# Shaping a minibinder against a YlxR family protein

The target is a bacterial YlxR family protein, possibly a single domain of it: MLENYKKIERLCIVCRKKKSKGDLIRITRTPDGLVKIDLFKKLPGRGAYICSTIDCISKLKREDSLAYALKTKINREQFAEIKRELESLLERGDVKGESL

The starting binder is: SYEEYMREVKRLIFSIIRAQKEKGKASPIKVVMLKMMLRGLSEAKVRRLLRRLERMRKRNPAASIAIKIVKEVLKEKQ

Folding the sequences together gives this model.
């Protein structure tokens, strides 16, 4: 399993480009129906993947992108929370002075 | 285990350095993952890692991005 981690690619649900799974943010629907960010890619359930960029996160749509990919309904409050968490991740992952 | 934990820390560091060298920008998700894992280490272990990265930077300037991340976490621990 771990040996294949680096070679595994997924499509970003927004830009539709293939990227290494390790470079994407996984959003999972757990078996008990919770939708949450799976930072370390350890949670069970169906996953949707998105680039860790403002371009993709700003364009993420509740129904056509996220709910469709996870095969579940996502209400507006759940979606807003996921989007805030994605945006927080971008802010926390910014390394000042090394972004060119 | 501790060994597996450190293996993942090192994997993240090398991936971040490689991305900086090749693309000029590290993946934000990997930076967050690294910060969280560094917070789980003792200050002494993080300082030892910093010393190793400083030596690496002499031959690989892209290591500077990892050094900045490690220093940020050390500042939080003080």
């Amino acid at each position: 399993m771990l040996e294949n981690y680096k070679k595994i690619e997924r499509l970003c649900i927004v830009c539709r480009k293939k990227k290494s799974k390790g470079d994407l943010i996984r959003i999972t629907r757990t078996p008990d129906g919770l939708v949450k960010i799976d930072l370390f890619k350890k949670l069970p359930g169906r996953g949707a993947y998105i680039c860790s960029t403002i371009d993709c996160i700003s364009k993420l749509k509740r129904e056509d992108s996220l709910a469709y990919a996870l095969k579940t309904k996502i209400n507006r409050e759940q979606f807003a929370e996921i989007k805030r968490e994605l945006e927080s991740l971008l802010e926390r992952g910014d390394v000042k002075g090394e972004s060119l | 285990s501790y060994e597996e934990y450190m293996r993942e820390v090192k994997r993240l560091i090398f991936s971040i350095i490689r991305a900086q060298k090749e693309k000029g920008k590290a993946s934000p998700i990997k930076v967050v993952m690294l910060k969280m894992m560094l917070r789980g280490l003792s200050e002494a272990k993080v300082r030892r890692l910093l010393r190793r990265l400083e030596r690496m930077r002499k031959r690989n300037p892209a290591a500077s991005i990892a050094i900045k991340i490690v220093k940020e976490v050390l500042k939080e621990k003080q």

All structures here are computer models, and every binding outcome is predicted from them rather than measured.

## Helix 2 beside target D23

Does I29W make the binder stick better? In helix 2 of the starting design, our reference, I29 rests against target D23, I25 and L39. No, predicted binding is far worse, and no dependable binding pose emerges. The site probably needs a close fit that tryptophan's broad rings cannot provide.

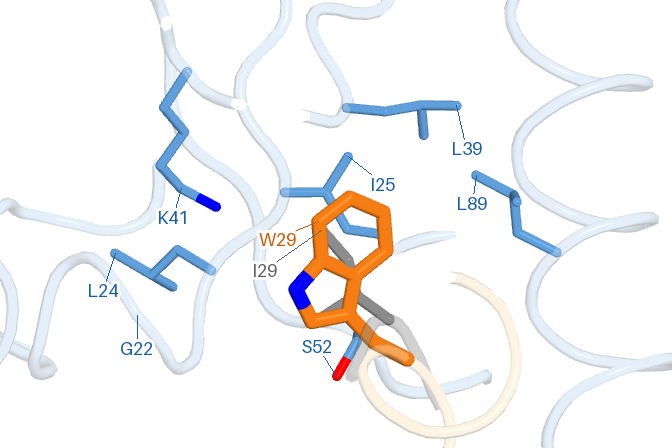
I29W near target I25, L39 and S52, with the old side chain gray, the new one orange and target residues blue. Only one of the repeated predictions is pictured each time, with dashes for its possible hydrogen bonds; the text counts only contacts that most of the models share.

Should we prioritize K30Q? Binder K30 lies against target G22 and forms a salt bridge with D23. No, predicted binding falls sharply, and the binder's placement becomes uncertain. Glutamine can form hydrogen bonds but has no positive charge, which suggests that the salt bridge helps anchor the helix.

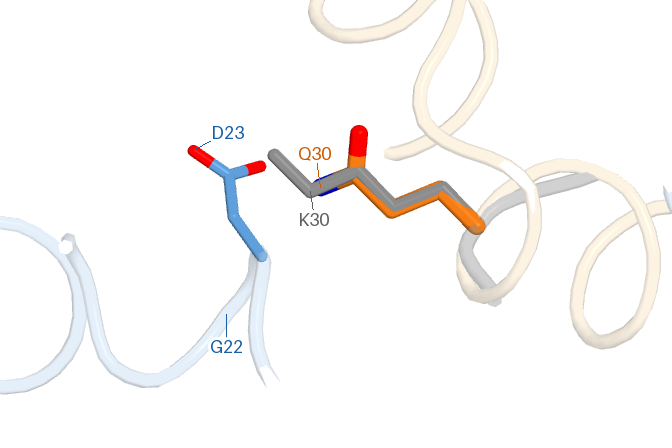
K30Q overlaid on the reference pose, beside target G22 and D23.

## The patches at target V95 and F40

Before we order I65V, does it hurt binding? I65, in binder helix 4, touches target V95 and E98. No, it is predicted to help, and this candidate becomes the reference. Valine keeps both contacts. Binder Q20 now touches target E98, binder S64 hydrogen bonds to it, and binder G24 makes a backbone hydrogen bond with target L100. The shorter side chain may let the target's tail settle closer.

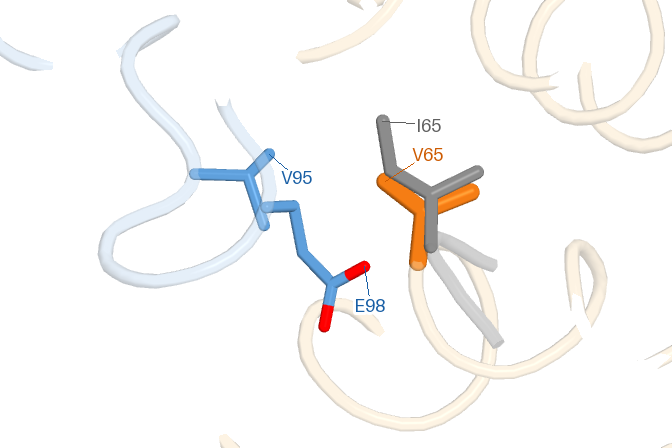
I65V with target V95 and E98.

Will M33Q give a tighter grip? Binder M33, in helix 2, leans on target L39 and F40. Yes, predicted binding improves greatly, and the change joins the reference. Glutamine preserves that packing and adds a hydrogen bond to the L39 backbone. Its amide probably satisfies a polar group in this otherwise greasy loop, which methionine does poorly.

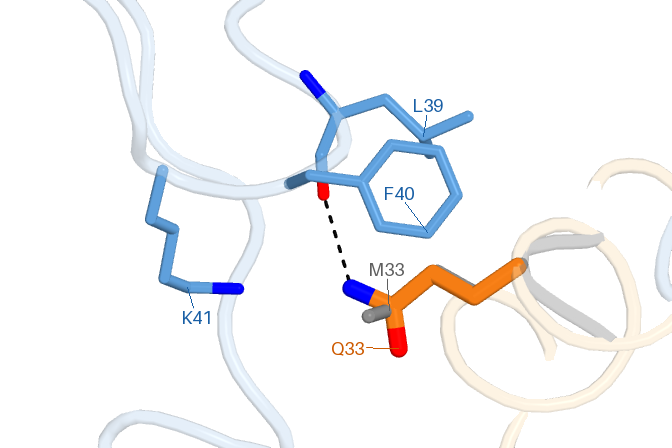
M33Q with target L39, F40 and K41.

## Along the binding face

Does K30R+Q33G deserve priority? Binder K30 pairs with target D23, while Q33 packs against target L39 and F40 and bonds to the L39 backbone. No, predicted binding drops steeply, with no reliable pose. Arginine keeps the charge but alters its shape, while glycine removes a side chain and tends to loosen helices. Either could be responsible.

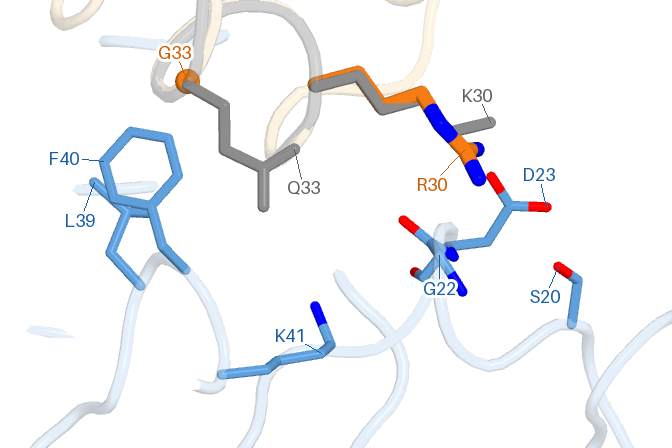
K30R+Q33G overlaid on the reference pose, near target G22, D23, L39 and F40.

Would I29S+M37F do any harm? Binder I29 now touches target D23, I25 and S52, and M37, farther along helix 2, touches target F40. Yes, predicted binding suffers badly, and the pose is unresolved. Serine gives up most of isoleucine's nonpolar surface, and phenylalanine may crowd F40, but this pair cannot separate the effects.

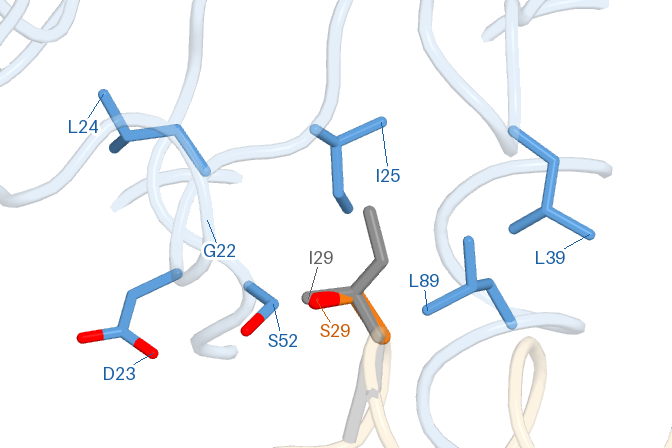
I29S overlaid on the reference pose, among target D23, I25, L39 and S52.

Does K30H+I69V strengthen the interaction? Binder K30 meets target G22 and D23, and I69, in helix 4, rests on target V95. No, the prediction is much worse, without a trustworthy pose. Histidine is shorter than lysine and mostly uncharged, so a lost salt bridge is plausible, as with K30Q. The smaller valine may contribute too.

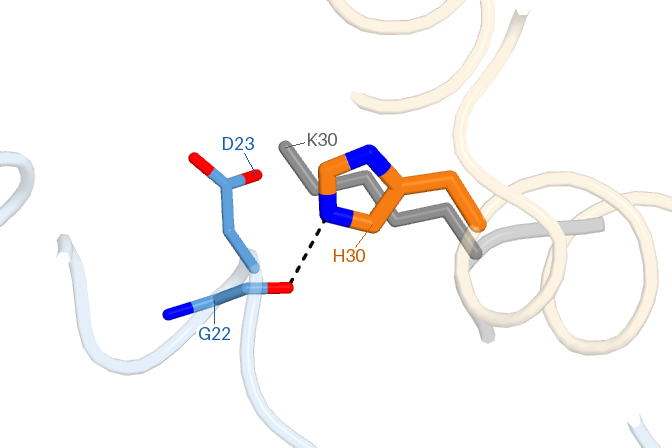
K30H beside target G22 and D23.

## The loop and the start of helix 2

Is S27W one to put first? Binder S27, in the loop before helix 2, only grazes target D23 and S52. No, predicted binding falls a long way. Tryptophan merely brushes S52, and binder K68 loses a hydrogen bond it had to the target K96 backbone. The added bulk seems to disturb the fit without gaining useful packing.

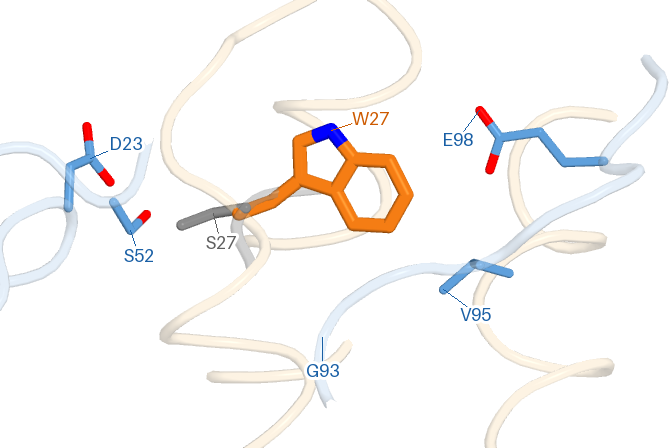
S27W with target D23, S52 and V95.

Is there a cost to A26P? Binder A26, in the same loop, has no consistent contact with the target. Yes, the predicted loss is large. Proline makes no consistent contact either, so contacts do not explain the result. Its ring might force the loop into a less suitable shape.

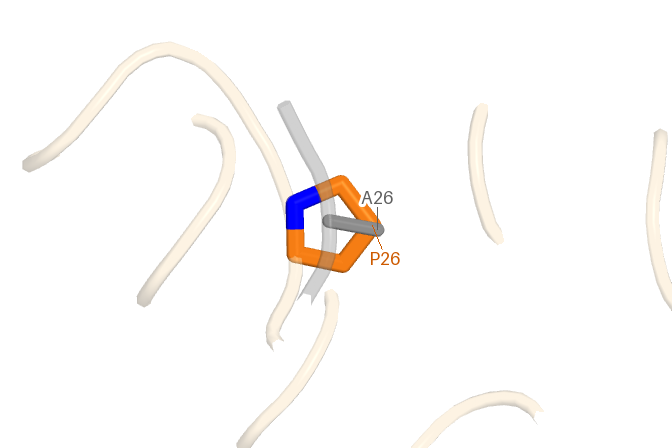
A26P, with no target residue close enough to be drawn.

Does S27D help the binder hold on? The binder's serine, again, has only glancing contact with target D23 and S52. No, predicted binding is far weaker, and no clear pose appears. Aspartate could repel D23. Taken with S27W, this suggests a position suited to something small and uncharged.

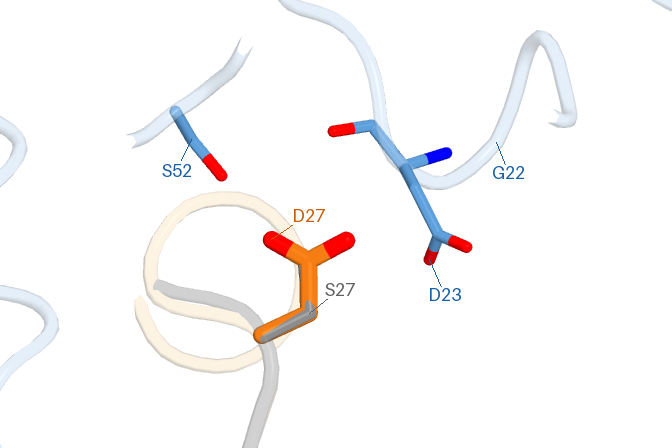
S27D overlaid on the reference pose, near target G22, D23 and S52.

Should P28D+M37I move up the queue? Binder P28 begins helix 2 against target S52, L90 and G93, while M37 touches target F40. No, predicted binding declines severely, leaving the placement in doubt. Burying a charge beside L90 is probably costly, although the branched isoleucine could also fit poorly.

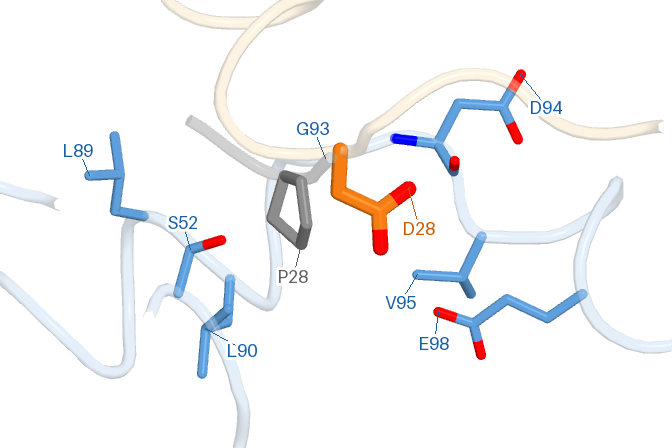
P28D among target S52, L89, L90 and G93.

Would ordering V31A sacrifice binding? Binder V31, in helix 2, sits against target G93 and V95. Yes, predicted binding suffers heavily. Alanine keeps G93 but no longer reaches V95, and binder P28 and I29 both lose contact with target S52. Valine's branches may help seat this whole end of the helix.

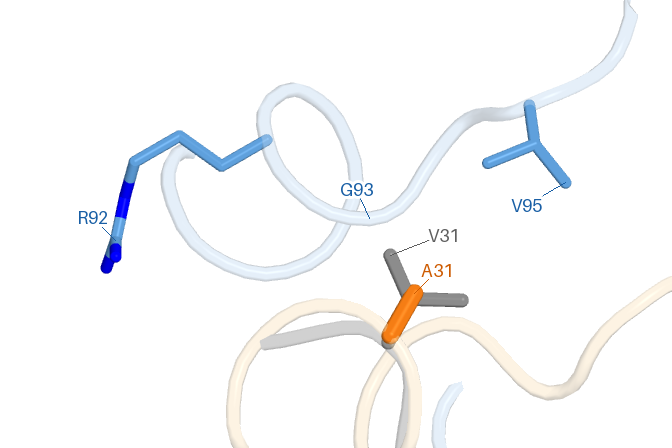
V31A with target R92, G93 and V95.

## Across helices 2 and 4

Does M36E+K71H make the binder stick better? Binder M36, in helix 2, now touches target F40, whereas K71, in helix 4, has no regular target contact. Yes, predicted binding improves, and both changes enter the reference. E36 packs against L39 as well as F40, while H71 remains out of steady contact. Glutamate's carbon stem may supply packing while its charge faces water, but neither change is tested alone, so the credit stays with the pair.

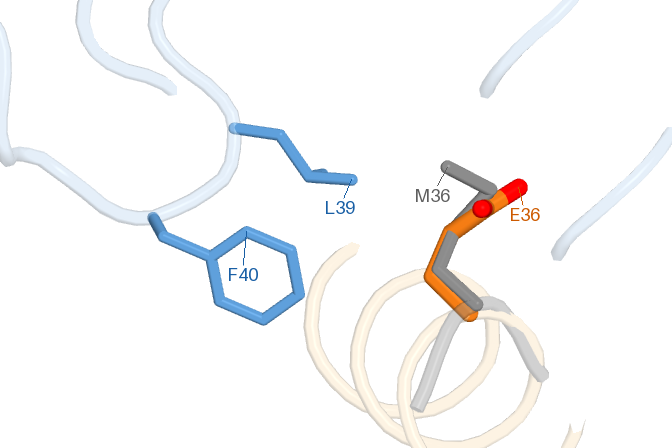
M36E with target L39 and F40.

Should we favor I29T? Binder I29 is now nestled among target D23, I25, S52 and L89. No, predicted binding plunges, and the pose cannot be trusted. Threonine is branched like isoleucine, but smaller and polar. Alongside the tryptophan and serine candidates, it suggests that both size and nonpolar character matter here.

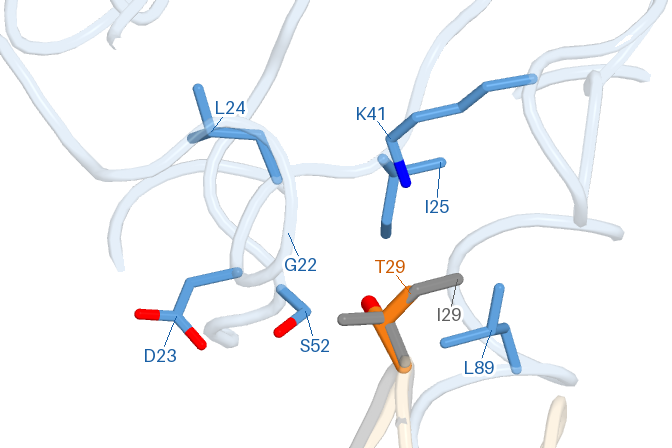
I29T overlaid on the reference pose, among target D23, I25, S52 and L89.

Does Q33E+I69V hurt? Binder Q33 packs against target L39 and F40 and bonds to the L39 backbone, while I69 covers target V95. Yes, predicted binding suffers. E33 keeps the packing and gains a salt bridge with target K41, but loses the backbone bond, and V69 scarcely reaches V95. The new charge pair apparently fails to offset these losses, though we cannot tell which matters more.

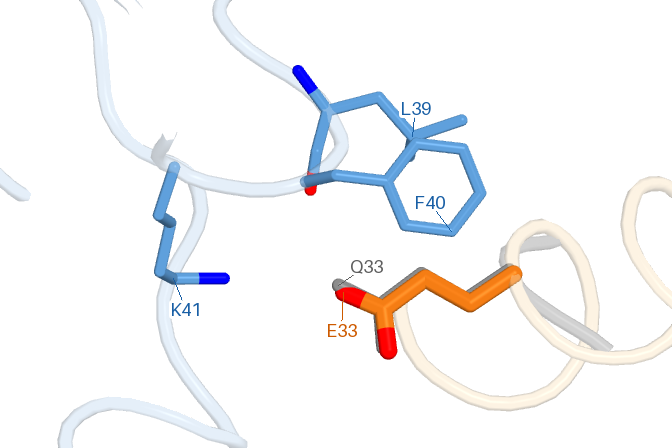
Q33E with target L39, F40 and K41.

Can V65R improve the hold? Binder V65 touches target V95 and E98. No, predicted binding is worse. Arginine keeps V95 but loses E98, despite their opposite charges. Binder K23 gains a salt bridge and S27 a hydrogen bond, both with target D23. However, binder Q20 and S64 lose hydrogen bonds to target E98, and binder K68 loses its bond to the target K96 backbone. The long side chain probably displaces the tail that valine accommodates.

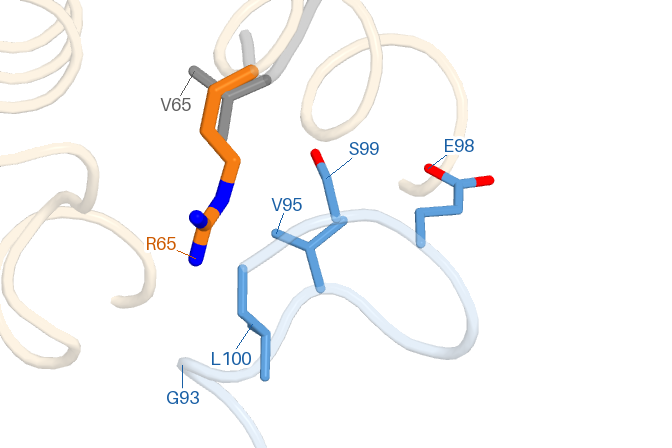
V65R with target V95, E98 and L100.

## What this target wants

The best design carries M33Q+M36E+I65V+K71H. It is predicted to bind far better than the start, with a confidently modelled interface.

Its sequence is: SYEEYMREVKRLIFSIIRAQKEKGKASPIKVVQLKEMLRGLSEAKVRRLLRRLERMRKRNPAASVAIKIVHEVLKEKQ

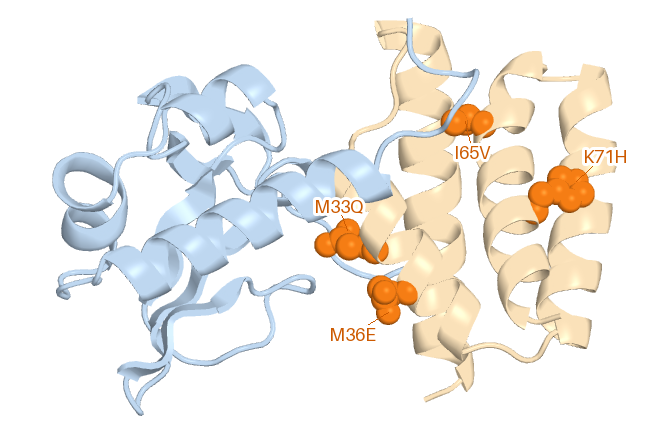
The final complex, with the target pale blue, the binder pale orange and side chains that differ from the start as orange spheres.

The predictions favor a closely fitted start to binder helix 2: isoleucine at 29 against target I25 and L89, lysine at 30 paired with target D23, and valine at 31 reaching target V95. Proline at 28 also looks worth keeping, although it is only replaced as part of a pair. Binder V32 packs against target L39, L89 and R92, and K35 bonds to the R92 backbone, but neither is varied.

At target L39 and F40, they favor side chains that combine packing with a polar tip, above all glutamine at binder position 33, which can donate a hydrogen bond to the backbone. E36 is supported only together with H71, and M37 supplies further packing against F40.

In binder helix 4, they favor compact valine at 65 and, more tentatively, isoleucine at 69 against target V95. Around them, binder Q20, S64 and K68 make polar contacts with the target's tail near E98.

The predictions argue against bulk or negative charge at binder position 27, proline at 26, oversized or polar residues at 29, loss of the charge at 30, trimming at 31 and arginine at 65.